The target is the S-Ena type endospore appendage from Bacillaceae.

Target sequence: MTKLVNHNKCSCNYHKTGPKKQDCFIKDEICGNFTMNCGCKDDVWTSPSFPVSGSITVFYESGCAGTLLVNIFSGINKIDTLMIPLACEGKNGNSKSITLKNFNRLEICCLGNCHDKCKACIGRFCLNINYRCM

Starting binder sequence: MERLMRKLFRYGEKVNRVMRERGLPARDYRRMLRLYREAERLEREGASELRLRLLINMMFNTAIAMRYELRAAGLLTREFQREFRRLKREA

Predicted complex (target, then binder):
Amino acid sequence: MTKLVNHNKCSCNYHKTGPKKQDCFIKDEICGNFTMNCGCKDDVWTSPSFPVSGSITVFYESGCAGTLLVNIFSGINKIDTLMIPLACEGKNGNSKSITLKNFNRLEICCLGNCHDKCKACIGRFCLNINYRCM
Amino acid sequence: MERLMRKLFRYGEKVNRVMRERGLPARDYRRMLRLYREAERLEREGASELRLRLLINMMFNTAIAMRYELRAAGLLTREFQREFRRLKREA
């Protein structure tokens, strides 16, 4: 409750029976900005302790990569990749979304060359996820 | 779990030391310290395993931010990278 949570369906947060935090889903919204140097890749979010399920939205604002790669993992397994093209000059950027189960890591790959006007891929991500209270 | 939280905190301490030795601020170290202190408090109060695991995830994501600071300063060594991978495997 003290953190912002997107409450599209919030019935389990108000579970009225017993024990009970372990009988419900917790919904969470996690957003962050990224700046990834040209030619680099690294994690922008991880959940090594447990996987989560939900939606992943990544916005590629500007950068040196013609296509930003967003690798999505479950443990050591890459379970999907978002490919987000660089927006045309004068546009606000491009985004892509996907809904997946049981992922625990996002990696941004900024595979492009530095040049005078661009040294990094810049953007943001938002997760709308749930995990069991069990 | 307690051992992993302690190792993550020590990782943050190492990053902070390296940054301070170069006269650079480790901006996310304060957050790492706050998270570790909260984890200790929650353990004393008997918080659920889920709450503690959520804090561990927040500590990992704070460590990602600290690694970015090291990378930007040219101080992210192979040893820092290897240790972080090991910590993730222990989770």

Every structure and outcome here reflects how a predictive model saw the interface, and none was measured in a lab.

In the first step, N57F+R67L seemed to hurt predicted binding badly. On the binder's third helix, N57 had hydrogen-bonded to target S47 and S49, and R67 had formed a salt bridge with target D42. Neither hydrophobic replacement could supply those polar interactions, and the variant could not be placed on the target with confidence.

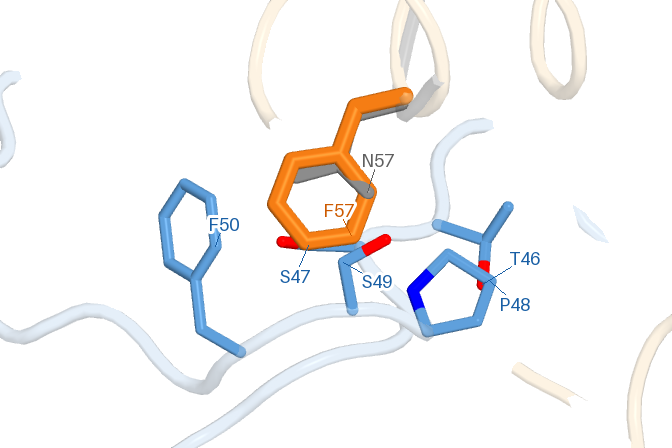
N57F near target S47, P48 and S49, with the old side chain gray, the new one orange and target residues blue. These views use one predicted model apiece and draw its polar contacts as dashes; the discussion ignores those that don't recur across predictions.

I64K+A91T was expected to lower affinity sharply. Binder I64 had lain across the target strand from D43 to T46, while the terminal A91 rested on target P48. Lysine put a flexible, charged chain in place of a compact nonpolar one, but with no reliable pose, neither substitution could be singled out.

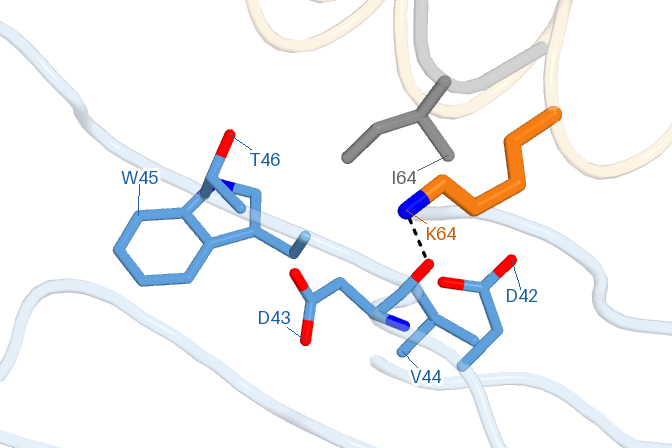
I64K beside target residues D42 to T46.

The modeling suggested that R53K+I64A loosened binding relative to the starting design. Binder R53 had packed against target S49 and F50 and hydrogen-bonded to the S49 backbone. Lysine kept the charge without the flat guanidinium group, and alanine removed most of the side chain at 64. Either loss might explain why the binder's position became uncertain.

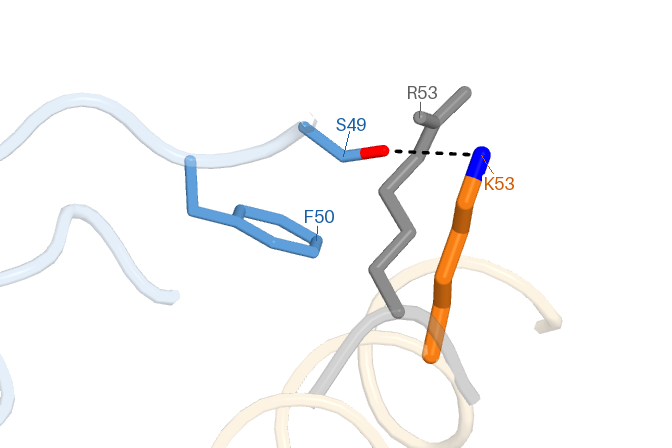
R53K next to target S49 and F50.

With L50Q+I56Y, the model indicated, the binder might well bind far less avidly. Binder L50 had sat against target F50, Y131 and C133, whereas I56 only grazed target S49. No convincing complex emerged. A polar amide was plausibly a poor match for that hydrophobic patch, though the bulky tyrosine may have contributed.

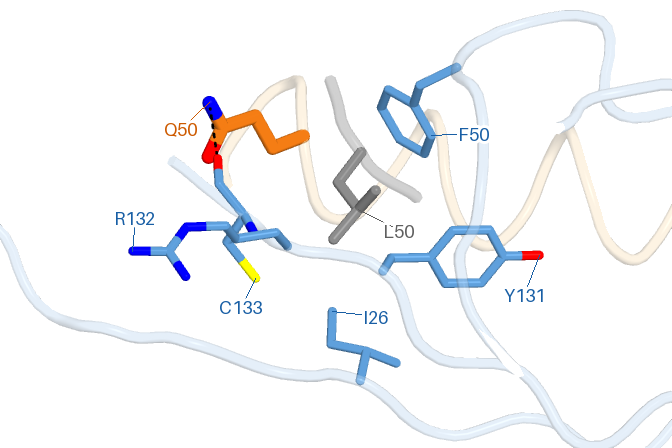
L50Q among target F50, Y131 and C133.

The L54I+Y68H change seemed to help predicted binding, and it was carried forward as the best design so far. Binder L54 had touched target F50 and Y131, and isoleucine retained Y131. At 68, tyrosine had only brushed target T35, but the smaller histidine packed against target D42 and hydrogen-bonded to the D43 backbone. Meanwhile binder N57 gave up its hydrogen bonds to target S49 and settled against F50. The histidine contacts offered a plausible explanation, although the two substitutions were not separated.

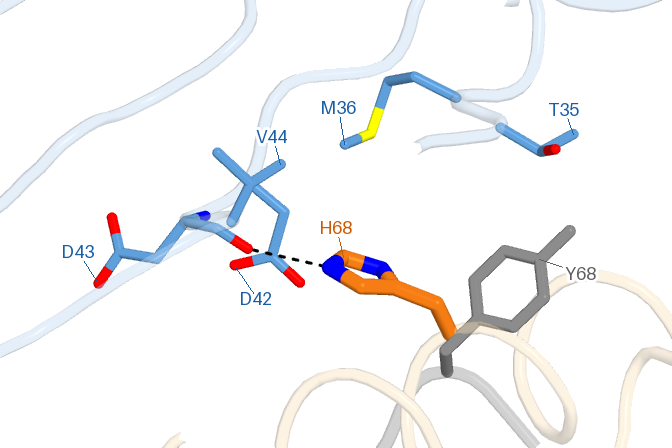
Y68H near target T35, D42 and D43.

L50F+R53Y was expected to reduce affinity greatly. In the best design so far, binder L50 packed against target Y131 and C133, and R53 against target F50. Adding two rigid rings a helical turn apart may have crowded this already aromatic surface, and the model found no dependable arrangement.

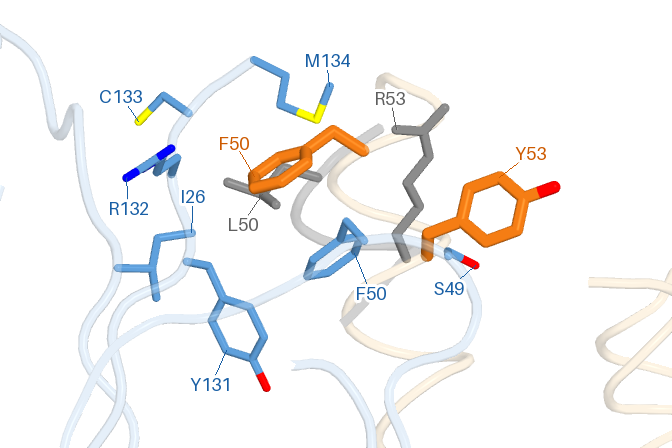
L50F+R53Y facing target F50, Y131 and C133.

The modeled complex suggested that I54K+R71P weakened binding. Binder K54 still lay against target Y131 and also reached F50, and N57 regained its hydrogen bonds to target S49. Proline, however, abolished the salt bridge from binder R71 to target D42 and merely skimmed target N37. The lost ion pair, a proline in the helix or a charge beside aromatic rings could each have outweighed the gains.

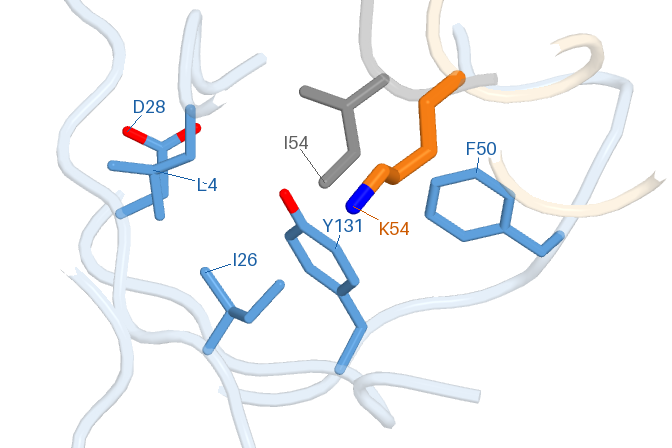
I54K beside target F50 and Y131.

With N61D+R67L, the binder was predicted to bind much less avidly, and its placement was unresolved. Binder N61 had packed on target W45 and hydrogen-bonded to the T46 backbone. Aspartate has a similar shape but lacks the amide's hydrogen-bond donor. It also added negative charge near an acidic stretch of the target, just as leucine removed the bridge to D42.

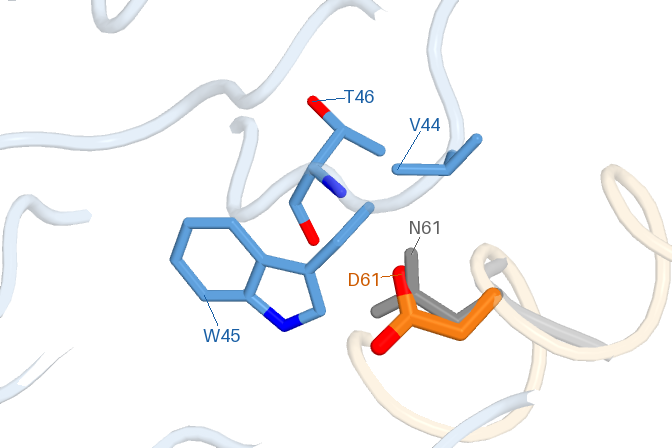
N61D against target V44, W45 and T46.

N61M+I64A seemed to do serious harm to predicted binding. Binder M61 kept the contact with target W45 but lost the bond to T46, and A64 made no lasting contact. The binder shifted, losing the packing of L50, N57 and H68 on target Y131, S47 and D42, respectively. Binder R31 found target D28 and E29, but binder R27 came near the like-charged target R124. Together the substitutions had apparently weakened the helix's hold on the D43 to T46 strand.

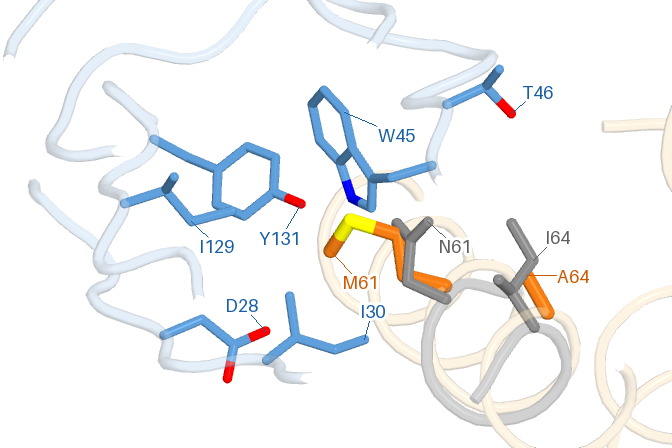
N61M+I64A near target W45 and T46, with the old binder overlaid on the new pose.

I54A+A91K was expected to cost a great deal of affinity. Alanine was probably too short to replace binder I54 against target Y131, and lysine added bulk and charge where A91 had nestled against target P48 and S49. Without a trustworthy structure, their effects could not be told apart.

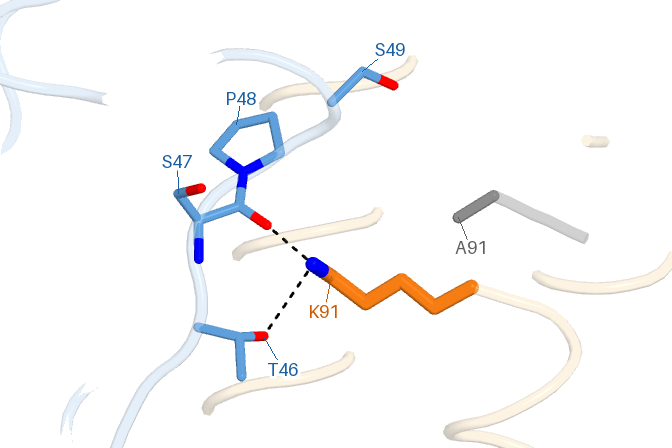
A91K near target P48 and S49.

The modeling suggested that R53K+R67L loosened binding markedly against the best design so far, leaving no well-defined complex. The pair altered the binder arginine resting on target F50 and removed the one paired with target D42. Leucine at 67 had again accompanied a large loss, though never on its own.

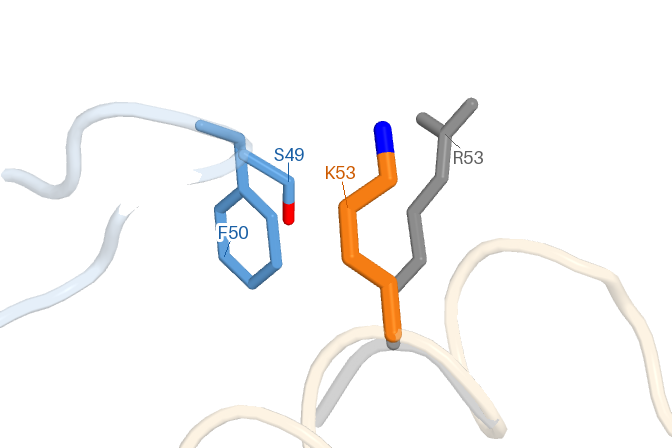
R53K alongside target S49 and F50.

With H68Y+R71N, the modeled binder might well bind far less avidly. Binder Y68 kept the bond to the target D43 backbone and traded D42 for F34, T35, M36 and V44, while N71 exchanged the D42 salt bridge for hydrogen bonds to target T35 and N37. Elsewhere, binder I64 lost target D43 and T46, and L50 moved from target Y131 to F50. The new contacts apparently did not make up for loosening the grip around D42.

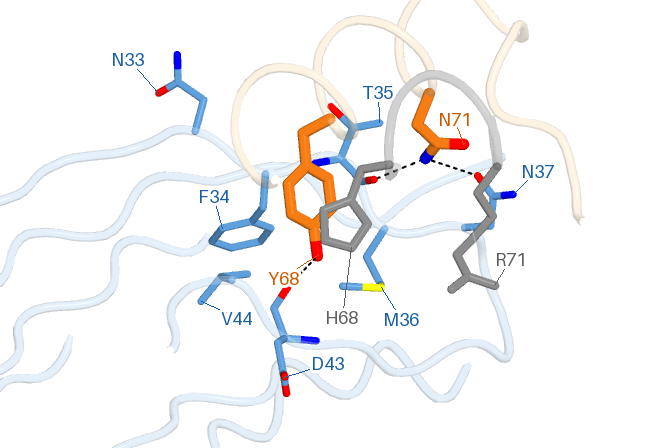
H68Y+R71N near target T35, M36, N37 and D43.

The L50S+I54K change seemed very damaging to predicted binding. Binder L50 and I54 had together covered target Y131, with L50 also on C133. Making both polar presumably left that patch without a nonpolar partner, and the model could not settle on a pose.

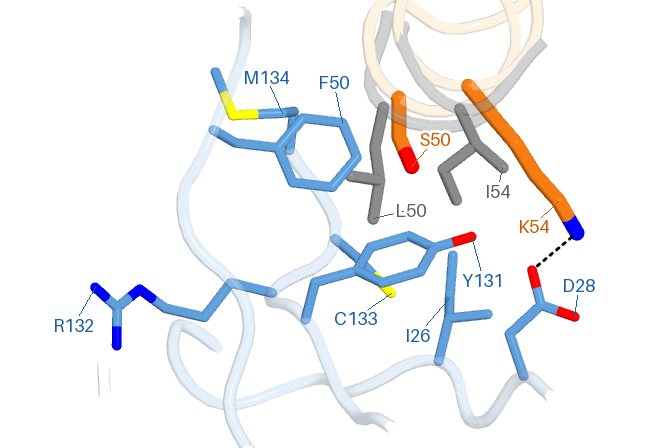
L50S+I54K opposite target F50, Y131 and C133.

R51Y+I64R was expected to raise affinity greatly, and the variant became the best design so far. Binder R51 had made no consistent contact, whereas tyrosine packed against target H7 and I26. R64 preserved the isoleucine's packing on target D43 and V44 and hydrogen-bonded to T46, so this position could accommodate a charged side chain.

The binder also shifted. Its R31, on the second helix, formed a salt bridge with target D28, bonded to the E29 backbone and lay against I30, while binder L50, N57 and F60 let go of target Y131, F50 and P48, respectively. The gain may have come from either substitution or from the new seating as a whole.

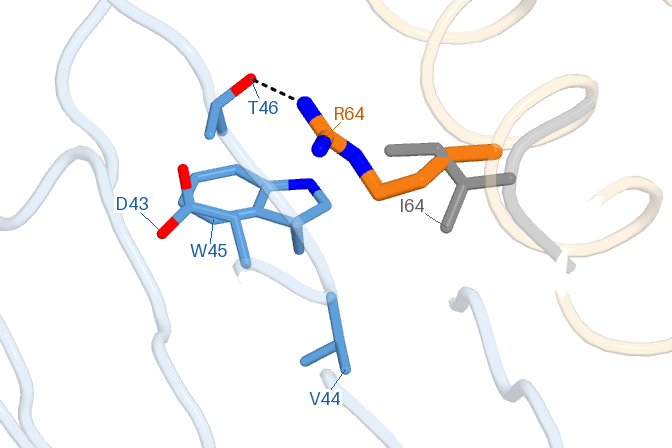
I64R along target D43 to T46, with the old binder overlaid on the new pose.

The modeled complex suggested that L55V+R67K left binding about the same, and the pair was not kept. Binder position 55 stayed clear of the target with either residue, and K67 maintained the salt bridge to target D42. Here a positive charge appeared sufficient at 67.

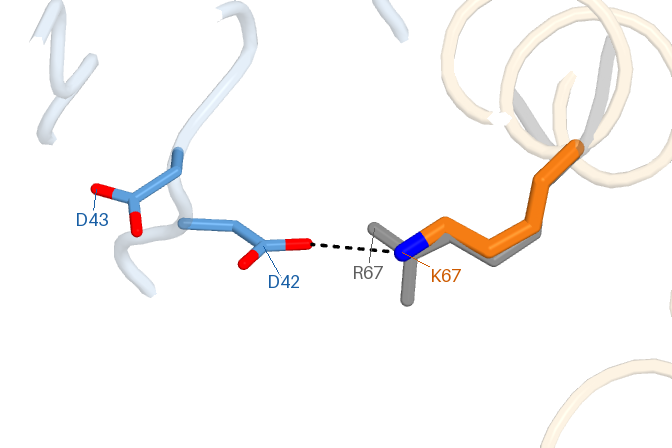
R67K next to target D42 and D43.

With R27E+L50H, the binder was predicted to bind much less avidly and had no clear position. Binder R27, in a loop, had only skimmed target N33, while L50 now packed on target F50 and C133. A polar ring may have suited that patch poorly, although the charge reversal at 27 could also have mattered.

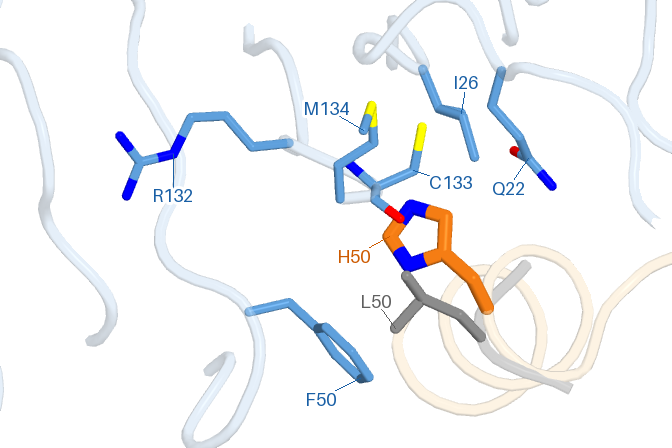
L50H near target F50 and C133.

L50H+N57I seemed to hurt predicted binding severely, again without a credible pose. Besides losing the leucine's packing, the binder lost the amide of N57, which by now hydrogen-bonded to target S47 and Y131. Isoleucine had no way to engage those hydroxyl groups.

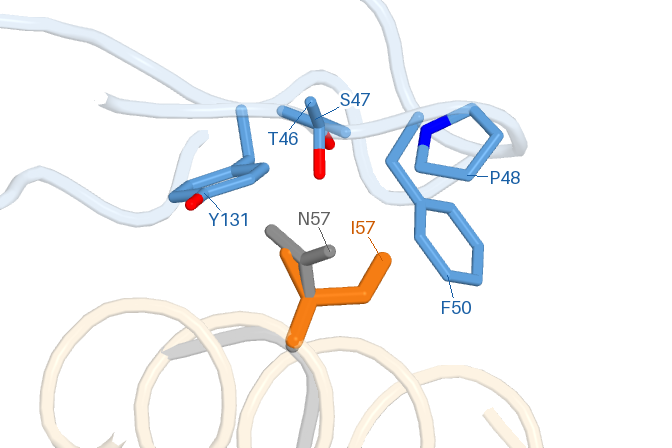
N57I near target S47, F50 and Y131.

D28H+R67K was expected to lower affinity steeply, and the complex was poorly defined. Since K67 had earlier been tolerated and had kept the bridge to target D42, suspicion fell on the substitution at binder D28. That second-helix residue had scarcely touched target C31, so its contacts did not explain the loss.

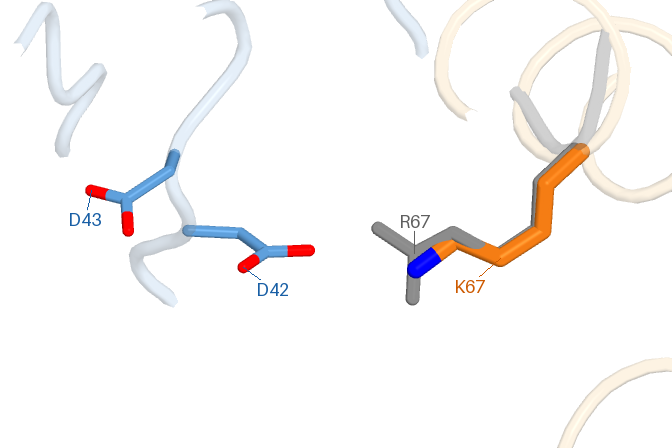
R67K near target D42 and D43.

The modeling suggested that V18T+N57I loosened binding drastically, with no secure placement. Binder V18, on the first helix, had no regular contact with the target. The lost hydrogen bonds from N57 to target S47 and Y131 were the likelier cause, though an effect of threonine on the binder's fold could not be excluded.

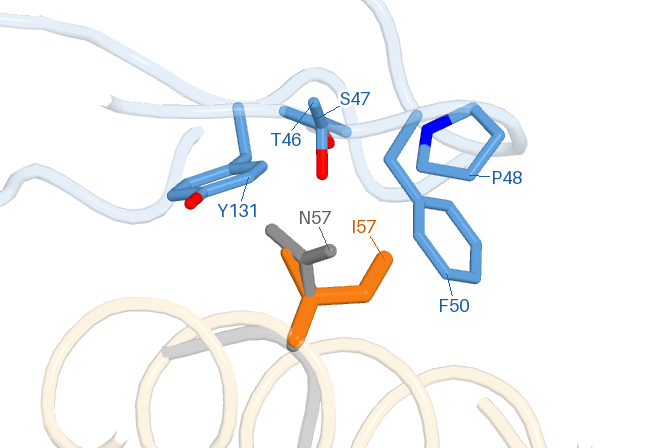
N57I beside target S47, P48 and Y131.

The best design overall carried R51Y+L54I+I64R+Y68H. It had a confidently modeled interface and was predicted to bind far better than the starting design.

Final binder sequence: MERLMRKLFRYGEKVNRVMRERGLPARDYRRMLRLYREAERLEREGASELYLRILINMMFNTARAMRHELRAAGLLTREFQREFRRLKREA

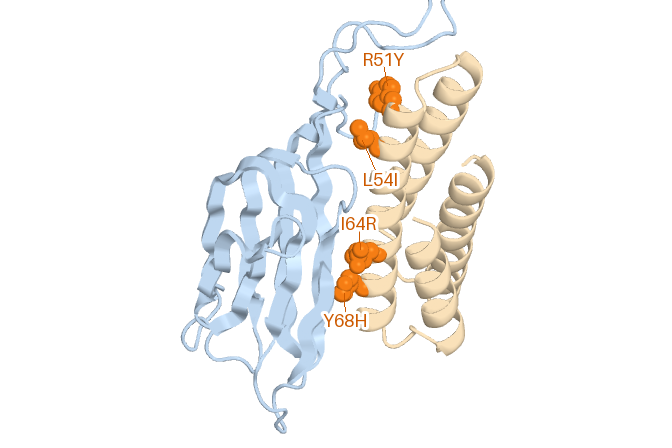
The whole final complex, with the target pale blue, the binder pale orange and the side chains that differ from the start as orange spheres.

For this target, the predictions favored a helix that was nonpolar at one end and positively charged at the other. Binder L50 and I54 supplied aliphatic packing on the target patch formed by I26, F50, Y131 and C133, supported by Y51 on H7 and I26, R53 on F50, and M58 on D28 and Y131. In the middle, the favored residues were hydrogen-bonding amides, N57 for target S47 and Y131 and N61 for the T46 backbone beside W45. Farther along, R64 combined packing with a hydrogen bond along target D43, V44 and T46, and either arginine or lysine at 67 paired with D42. Binder R31 added a salt bridge to target D28.

The predictions disfavored variants with polar or aromatic residues at binder position 50, alanine or lysine at 54 or 64, leucine at 67, or replacements for R53, N57, N61 or R71. Because the substitutions came in pairs, those cautions applied most firmly to 50, 57 and 67, where losses recurred with different partners.